# Shaping a nanobody against a bacterial tautomerase

A glycine sits just past the end of a helix on this bacterial tautomerase, and with no side chain to cover it, its backbone lies open to a binder. Around it are two phenylalanines and a scattering of polar and charged groups.

Target: MPIVTLTVLQGRSIDFKNAVFNATHQALVKSGVHQNDTFHRVIELSEDDFRFHPTFPDVKTQRTKEFVLIEILLGTGRSVKVKKEILSNTIRSLSQQGFDSENIMVVFQDIPWENWSPAGGRMPHG

Starting nanobody: QVQLQESGGGLVQAGGSLRLSCAASAAVSSFVFMGWYRQAPGKERAAAAAATNGRAEWAADSVKGRFTISRDNAKNTVYLQMNSLKPEDTAVYYCAARRPSASITLYWGQGTQVTVSS

Structure prediction before any mutation:
Amino acid sequence: MPIVTLTVLQGRSIDFKNAVFNATHQALVKSGVHQNDTFHRVIELSEDDFRFHPTFPDVKTQRTKEFVLIEILLGTGRSVKVKKEILSNTIRSLSQQGFDSENIMVVFQDIPWENWSPAGGRMPHG
Amino acid sequence: QVQLQESGGGLVQAGGSLRLSCAASAAVSSFVFMGWYRQAPGKERAAAAAATNGRAEWAADSVKGRFTISRDNAKNTVYLQMNSLKPEDTAVYYCAARRPSASITLYWGQGTQVTVSS
């Protein structure tokens, strides 16, 4: 049950956003997430509302207006090895489509299963 | 609009080397992405090797250690050095590039044939 949130500057095209959604989703599917498990959103912010440092920490190029923050909310239980595989598959897919990987920030957020209510006010684990 | 033209393909024996060139109508220093793709007979076009502005390079596992991408800003050209060629490297090779934009749309060359005989 991952929730994928993209944060981008206003003005990114639909094909830019879809490329990031699709690369992330396919990496999650390869890790065992069901293909229909699609809970994706984009937050578009003006330059006044979205600040990111051009080089910190140790950026090899320079972050540009193509910067994208990807937050992946996951149920607890995936190892660091699995998270690294999701990350590498996402970055490889985007790099192959012409993204600069130094513009891509990814954060994994583990949420205990007891904190999920998928529908109907139900908490299956909690 | 950017125009890309590949050259340097041809017939080579297994174990040999080739260097492909991609001449660009715009300054290669303006590209945030340069990549080489290939399409083998009966297969879909696949990524082979790429560089981004600032040197973040990748290569497909099948060509890792054998293919090297580079560029020459003075000649406005990107290169693919292919060493230790195998018959499975036989394909049409395309170069692709883009400049910064709201979209990720790539400019494509027309392709050059590489044939590796056993």

Numbering is sequential along each chain, with no antibody scheme. That glycine is the target's Gly98, and the starting nanobody meets it with Phe33 and Arg98. All substitutions are in the nanobody, and each design is built on and compared with the current lead, the best so far. Structures and outcomes alike come from computation, with nothing measured in the lab.

## 1. Gly54→Leu

Problem: What happens when leucine replaces a glycine in the CDR2 loop?

Solution: The modelled interaction gets weaker, so the starting design stays. Gly54 has no steady target contact, and with leucine the nanobody cannot be placed reliably. The loop may need glycine's flexibility.

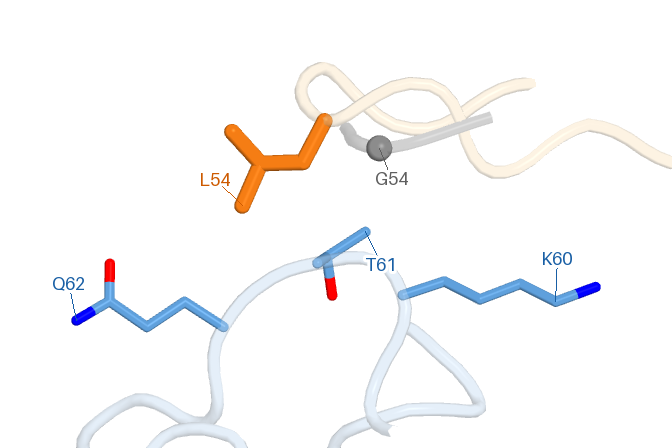
Gly54→Leu near Lys60, Thr61 and Gln62, with the old side chain gray, the new one orange and target residues blue. Each close-up shows one of several predicted models, with close polar atoms joined by dashes; the text counts only contacts that most of the models share.

## 2. Thr52→Val/Ala102→Arg

Problem: How does valine in CDR2 fare alongside arginine in CDR3?

Solution: The pair comes out ahead in the prediction and becomes the current lead. Val52 packs against target Asp100, as threonine did. Arg102 keeps alanine's backbone hydrogen bonds to target Ser13, and adds packing and a hydrogen bond at target Gly11. The nanobody's Ile104 backbone and Thr105 also gain bonds to target Asp15. Neither substitution can be credited alone.

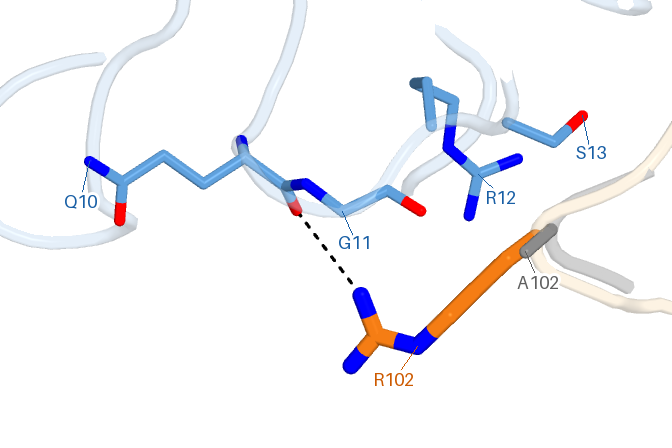
Ala102→Arg beside target residues Gln10 to Ser13.

## 3. Phe33→Tyr

Problem: What does a hydroxyl do on this CDR1 ring?

Solution: It brings a predicted gain and is carried forward. The ring still rests on target Gly98 and now hydrogen-bonds to the backbone of target Ser95, a plausible source of the gain. The nanobody's Arg55 and Glu57 pick up packing on target Lys60 and Ser95 respectively, while its Arg102 loses the bond to Gly11.

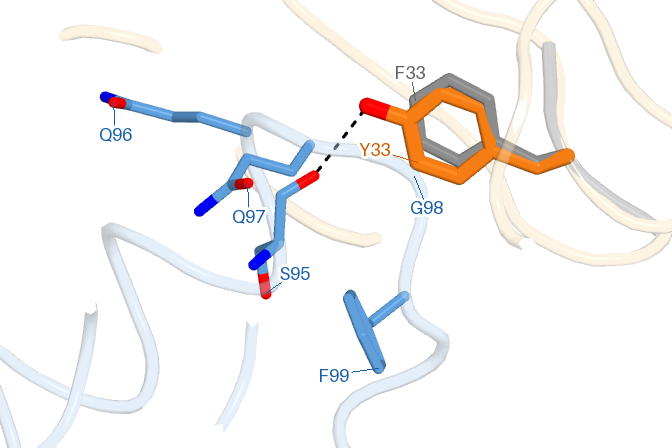
Phe33→Tyr beside target residues Ser95 to Phe99.

## 4. Arg102→Ser/Ile104→Trp

Problem: What if one CDR3 side chain shrinks while another grows?

Solution: The modelled interface deteriorates sharply. In the current lead, Arg102 lies along target Gly11 and Ser13, and Ile104 packs against target Phe16, Gly98 and Phe99. The variant has no dependable pose. Tryptophan may be too bulky, though this pair alone cannot show that.

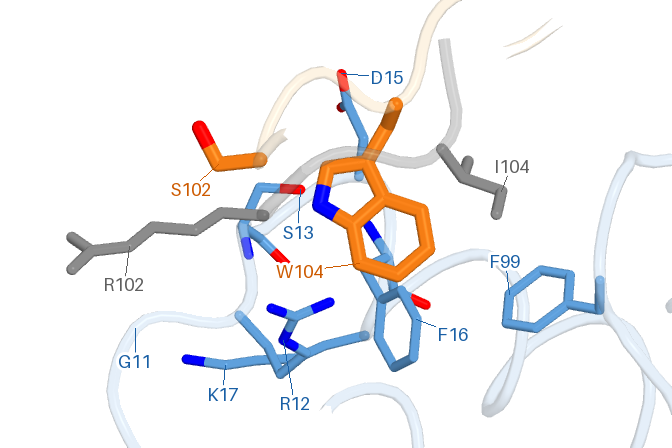
Arg102→Ser/Ile104→Trp laid onto the earlier design's pose, near target Gly11, Ser13, Phe16 and Phe99.

## 5. Tyr33→Asn/Ile104→Val

Problem: How do smaller side chains fare in CDR1 and CDR3 together?

Solution: They fall far behind in the prediction, with no trustworthy placement. Asparagine removes the ring from target Gly98, and valine offers one less carbon to target Phe16 and Phe99. Either could be responsible.

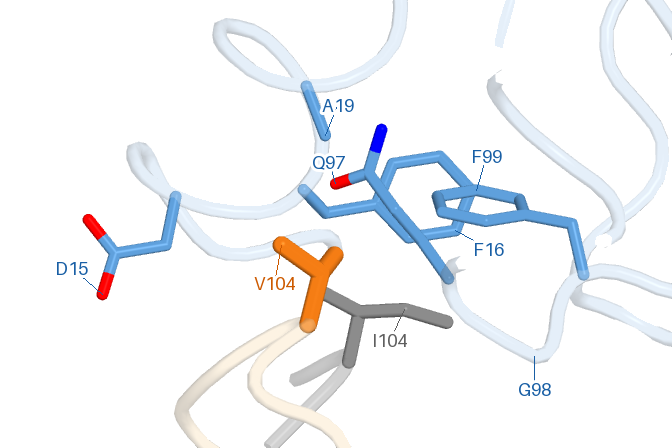
Ile104→Val near target Phe16, Gly98 and Phe99.

## 6. Tyr33→Asn

Problem: What does the asparagine do by itself?

Solution: The predicted loss is again large, and the pose uncertain. Asparagine can hydrogen-bond, but is probably too short to cover target Gly98 and reach Ser95. This could account for the previous result, leaving Val104's effect unknown.

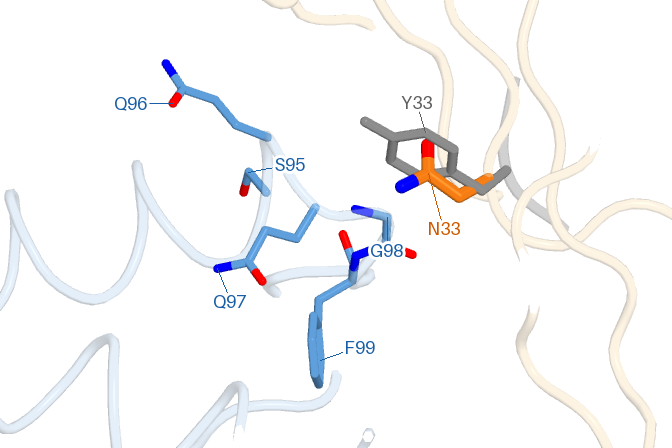
Tyr33→Asn laid onto the earlier design's pose, beside target residues Ser95 to Phe99.

## 7. Trp58→Tyr

Problem: What comes of swapping one aromatic for another in CDR2?

Solution: The modelled interaction gets stronger, making this the current lead. Both rings pack against target Ser95 and Gln96, and tyrosine actually gives up tryptophan's hydrogen bond to the Ser95 backbone. The contacts do not explain the gain, though a smaller ring may fit the helix more easily.

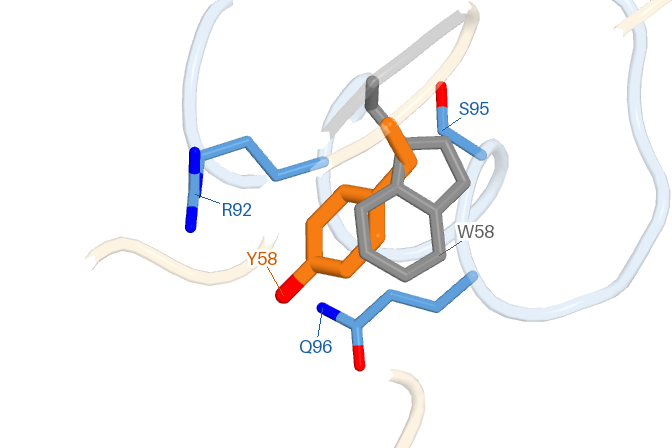
Trp58→Tyr beside target Arg92, Ser95 and Gln96.

## 8. Val28→Ile/Val52→Ile

Problem: What if a valine in CDR1 and another in CDR2 each gain a carbon?

Solution: The design lands far behind in the prediction and has no settled pose. Val28 makes no consistent target contact, while Val52 touches target Asp100. Crowding there is plausible, but the two effects cannot be separated.

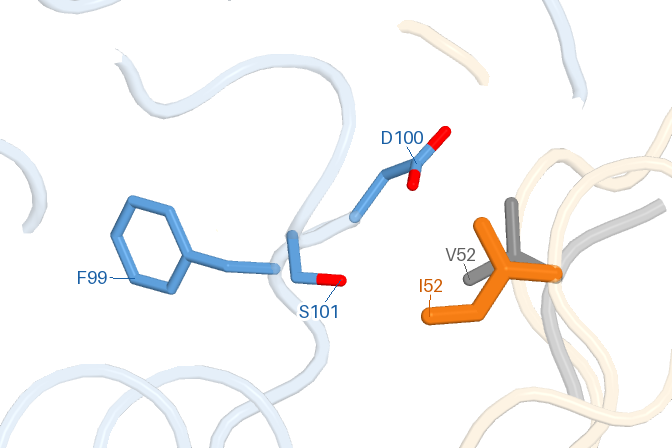
Val52→Ile near target Phe99, Asp100 and Ser101.

## 9. Arg98→Asn

Problem: How does a neutral amide compare with this CDR3 arginine?

Solution: The modelled interaction gets much weaker. Arg98 forms a salt bridge with target Glu66 and a hydrogen bond to the target's Gly98 backbone. Asparagine has neither the charge nor the reach, which likely explains why no convincing complex emerges.

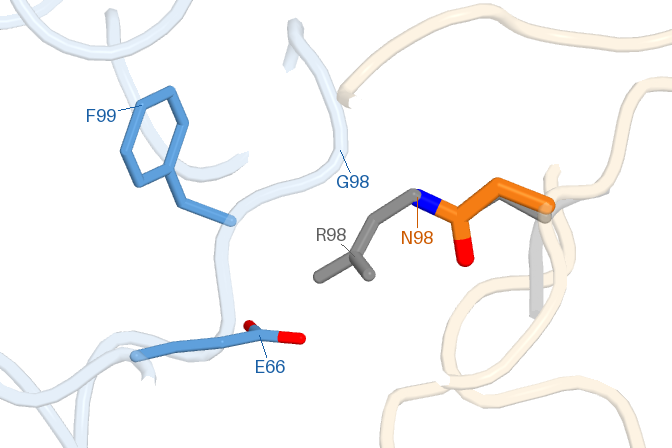
Arg98→Asn laid onto the earlier design's pose, near target Glu66, Gly98 and Phe99.

## 10. Tyr33→Ile

Problem: Can a branched hydrophobic side chain stand in for the CDR1 tyrosine?

Solution: A large predicted loss follows, with no reliable docking. Isoleucine has no flat face for target Gly98 and no hydroxyl for Ser95. Together with the phenylalanine and asparagine results, this suggests that the ring matters most and the hydroxyl adds to it.

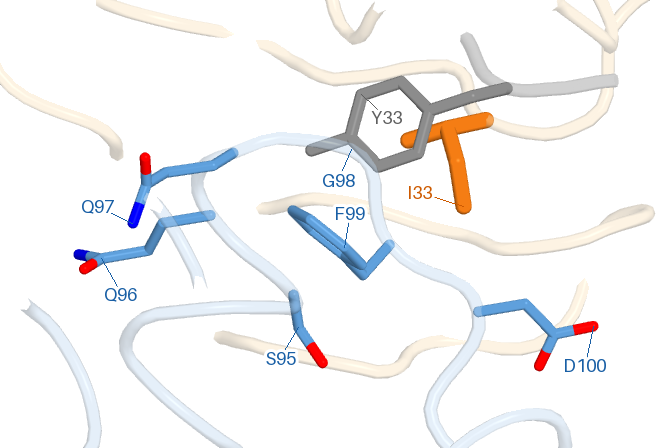
Tyr33→Ile beside target residues Ser95 to Asp100.

## 11. Thr105→His

Problem: What does histidine do further along CDR3?

Solution: The prediction is essentially level, and threonine stays. Both residues hydrogen-bond to target Asp15, and histidine's extra packing there brings no clear benefit. Either donor seems to serve.

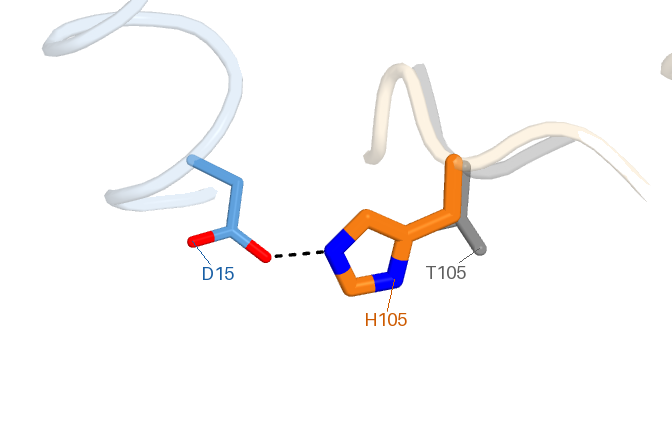
Thr105→His beside target Asp15.

## 12. Glu57→Ser

Problem: What happens when a CDR2 glutamate becomes short and neutral?

Solution: The modelled interface deteriorates badly. In the current lead, Glu57 hydrogen-bonds to target Ser95 and Ser101, including the latter's backbone, and packs against both and Asp100. Serine holds no lasting contact. Those interactions apparently outweigh any repulsion between Glu57 and target Asp100.

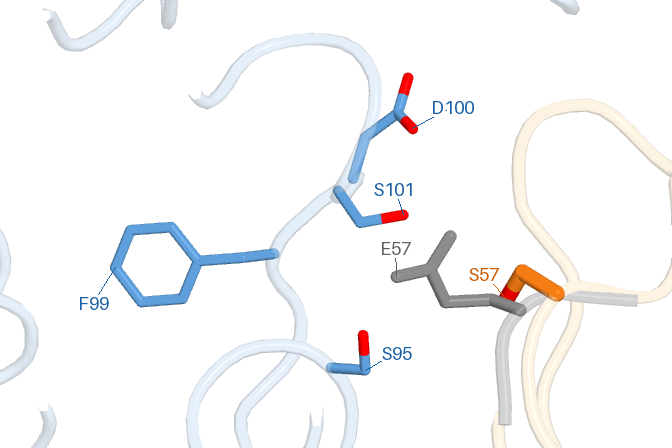
Glu57→Ser near target Ser95, Asp100 and Ser101.

## 13. Ile104→Thr

Problem: How does a polar, branched side chain fare at this CDR3 position?

Solution: It comes out far behind in the prediction, its placement unresolved. Ile104 packs against target Asp15, Phe16 and Phe99, with a backbone bond to Asp15. Threonine could keep that bond, so the likelier cost is reduced hydrophobic contact with the phenylalanines.

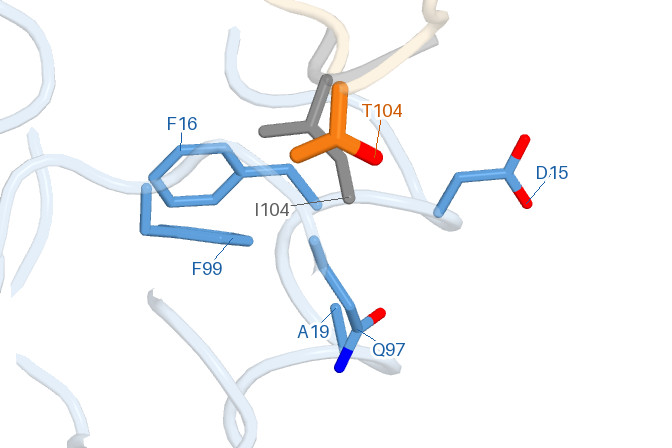
Ile104→Thr near target Asp15, Phe16 and Phe99.

## 14. Ala50→Phe/Ser103→Ala

Problem: What if CDR2 gains a ring while CDR3 loses a hydroxyl?

Solution: The result is a heavy predicted loss and no credible pose. Ala50 only grazes target Ser95, and Ser103 hydrogen-bonds to target Asp15. Phenylalanine may not fit, and alanine cannot make that bond, so either could be the cause.

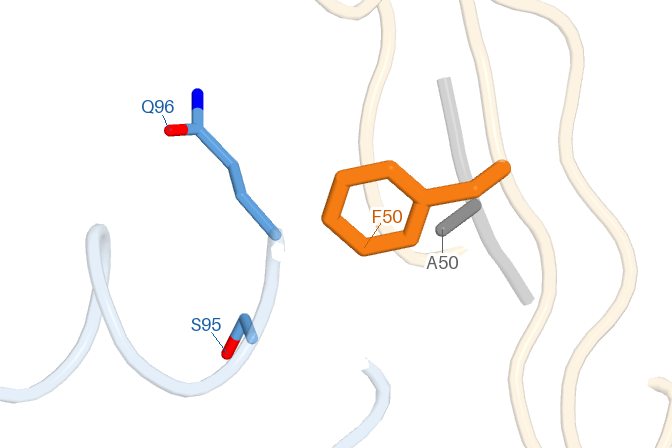
Ala50→Phe beside target Ser95 and Gln96.

## 15. Ala50→Pro

Problem: What does proline do at the same CDR2 position?

Solution: The modelled interaction weakens greatly. Proline brushes target Ser95 just as alanine does, but the nanobody's Tyr58 trades packing on target Gln96 for Ile91 and Arg92. That shift hardly explains so large a loss, and proline may also strain the local backbone.

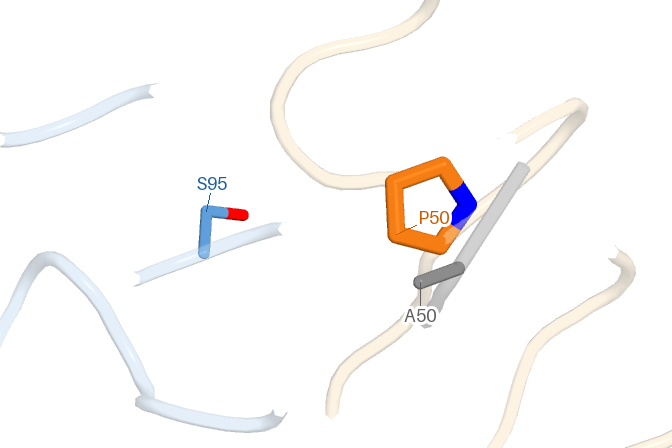
Ala50→Pro beside target Ser95.

## 16. Glu57→Phe

Problem: Can an aromatic ring take the place of the CDR2 glutamate?

Solution: The predicted loss is steep, and the model finds no firm pose. Phenylalanine cannot supply glutamate's hydrogen bonds to target Ser95 and Ser101. With serine also far behind, this spot seems to need both reach and polarity.

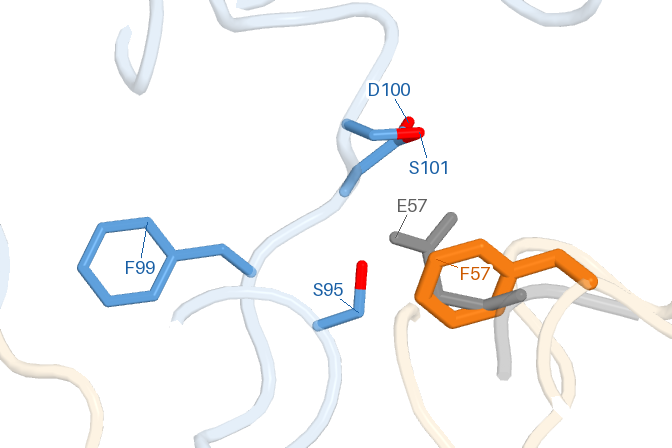
Glu57→Phe near target Ser95, Asp100 and Ser101.

## 17. Arg102→Ser

Problem: What does this CDR3 serine do on its own?

Solution: The modelled interface is about unchanged, so arginine stays. Serine loses the current lead's hydrogen bonds to the target's Gln10 and Gly11 backbone and its packing on Gly11. It packs against target Arg12 instead and keeps the backbone bonds to Ser13, which may be what counts. This points to Trp104 as the likely cause of design 4's loss.

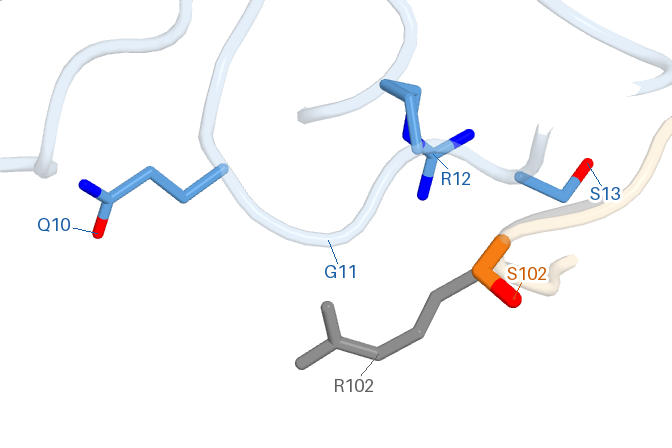
Arg102→Ser beside target residues Gln10 to Ser13.

## What this target wants

The best is design 7, which carries Phe33→Tyr/Thr52→Val/Trp58→Tyr/Ala102→Arg and comes out far ahead of the start, with a confidently predicted interface.

Final nanobody: QVQLQESGGGLVQAGGSLRLSCAASAAVSSFVYMGWYRQAPGKERAAAAAAVNGRAEYAADSVKGRFTISRDNAKNTVYLQMNSLKPEDTAVYYCAARRPSRSITLYWGQGTQVTVSS

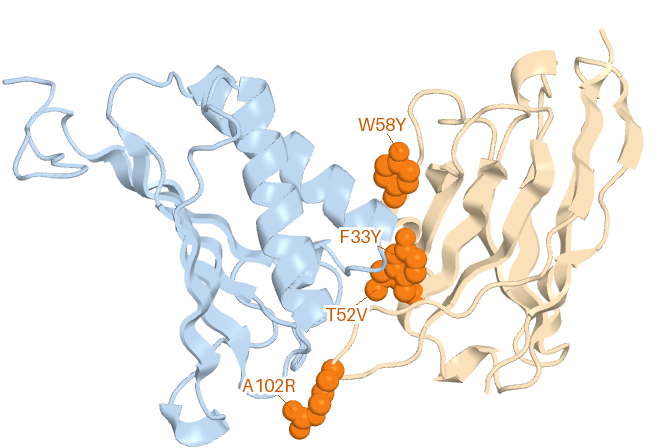
The final complex, with the target pale blue, the nanobody pale orange and side chains that differ from the start as orange spheres.

The predictions favor an aromatic ring at nanobody position 33, preferably tyrosine, to cover target Gly98 and bond to Ser95. They favor a long, positive Arg98 for target Glu66, a long, polar Glu57 for target Ser95 and Ser101, and tyrosine over tryptophan at position 58 against the helix.

In CDR3, they favor a medium-sized hydrophobic Ile104 against target Phe16 and Phe99, flanked by hydrogen-bond donors for target Asp15. Position 102 accepts arginine or serine, and position 105 threonine or histidine.

The predictions argue against losing the ring at 33, shortening the charged side chains at 57 and 98, or placing phenylalanine at 57, threonine at 104, proline at 50 or leucine at 54. Extra bulk at 50, 52 and 104 is also suspect, though it appears only in paired substitutions.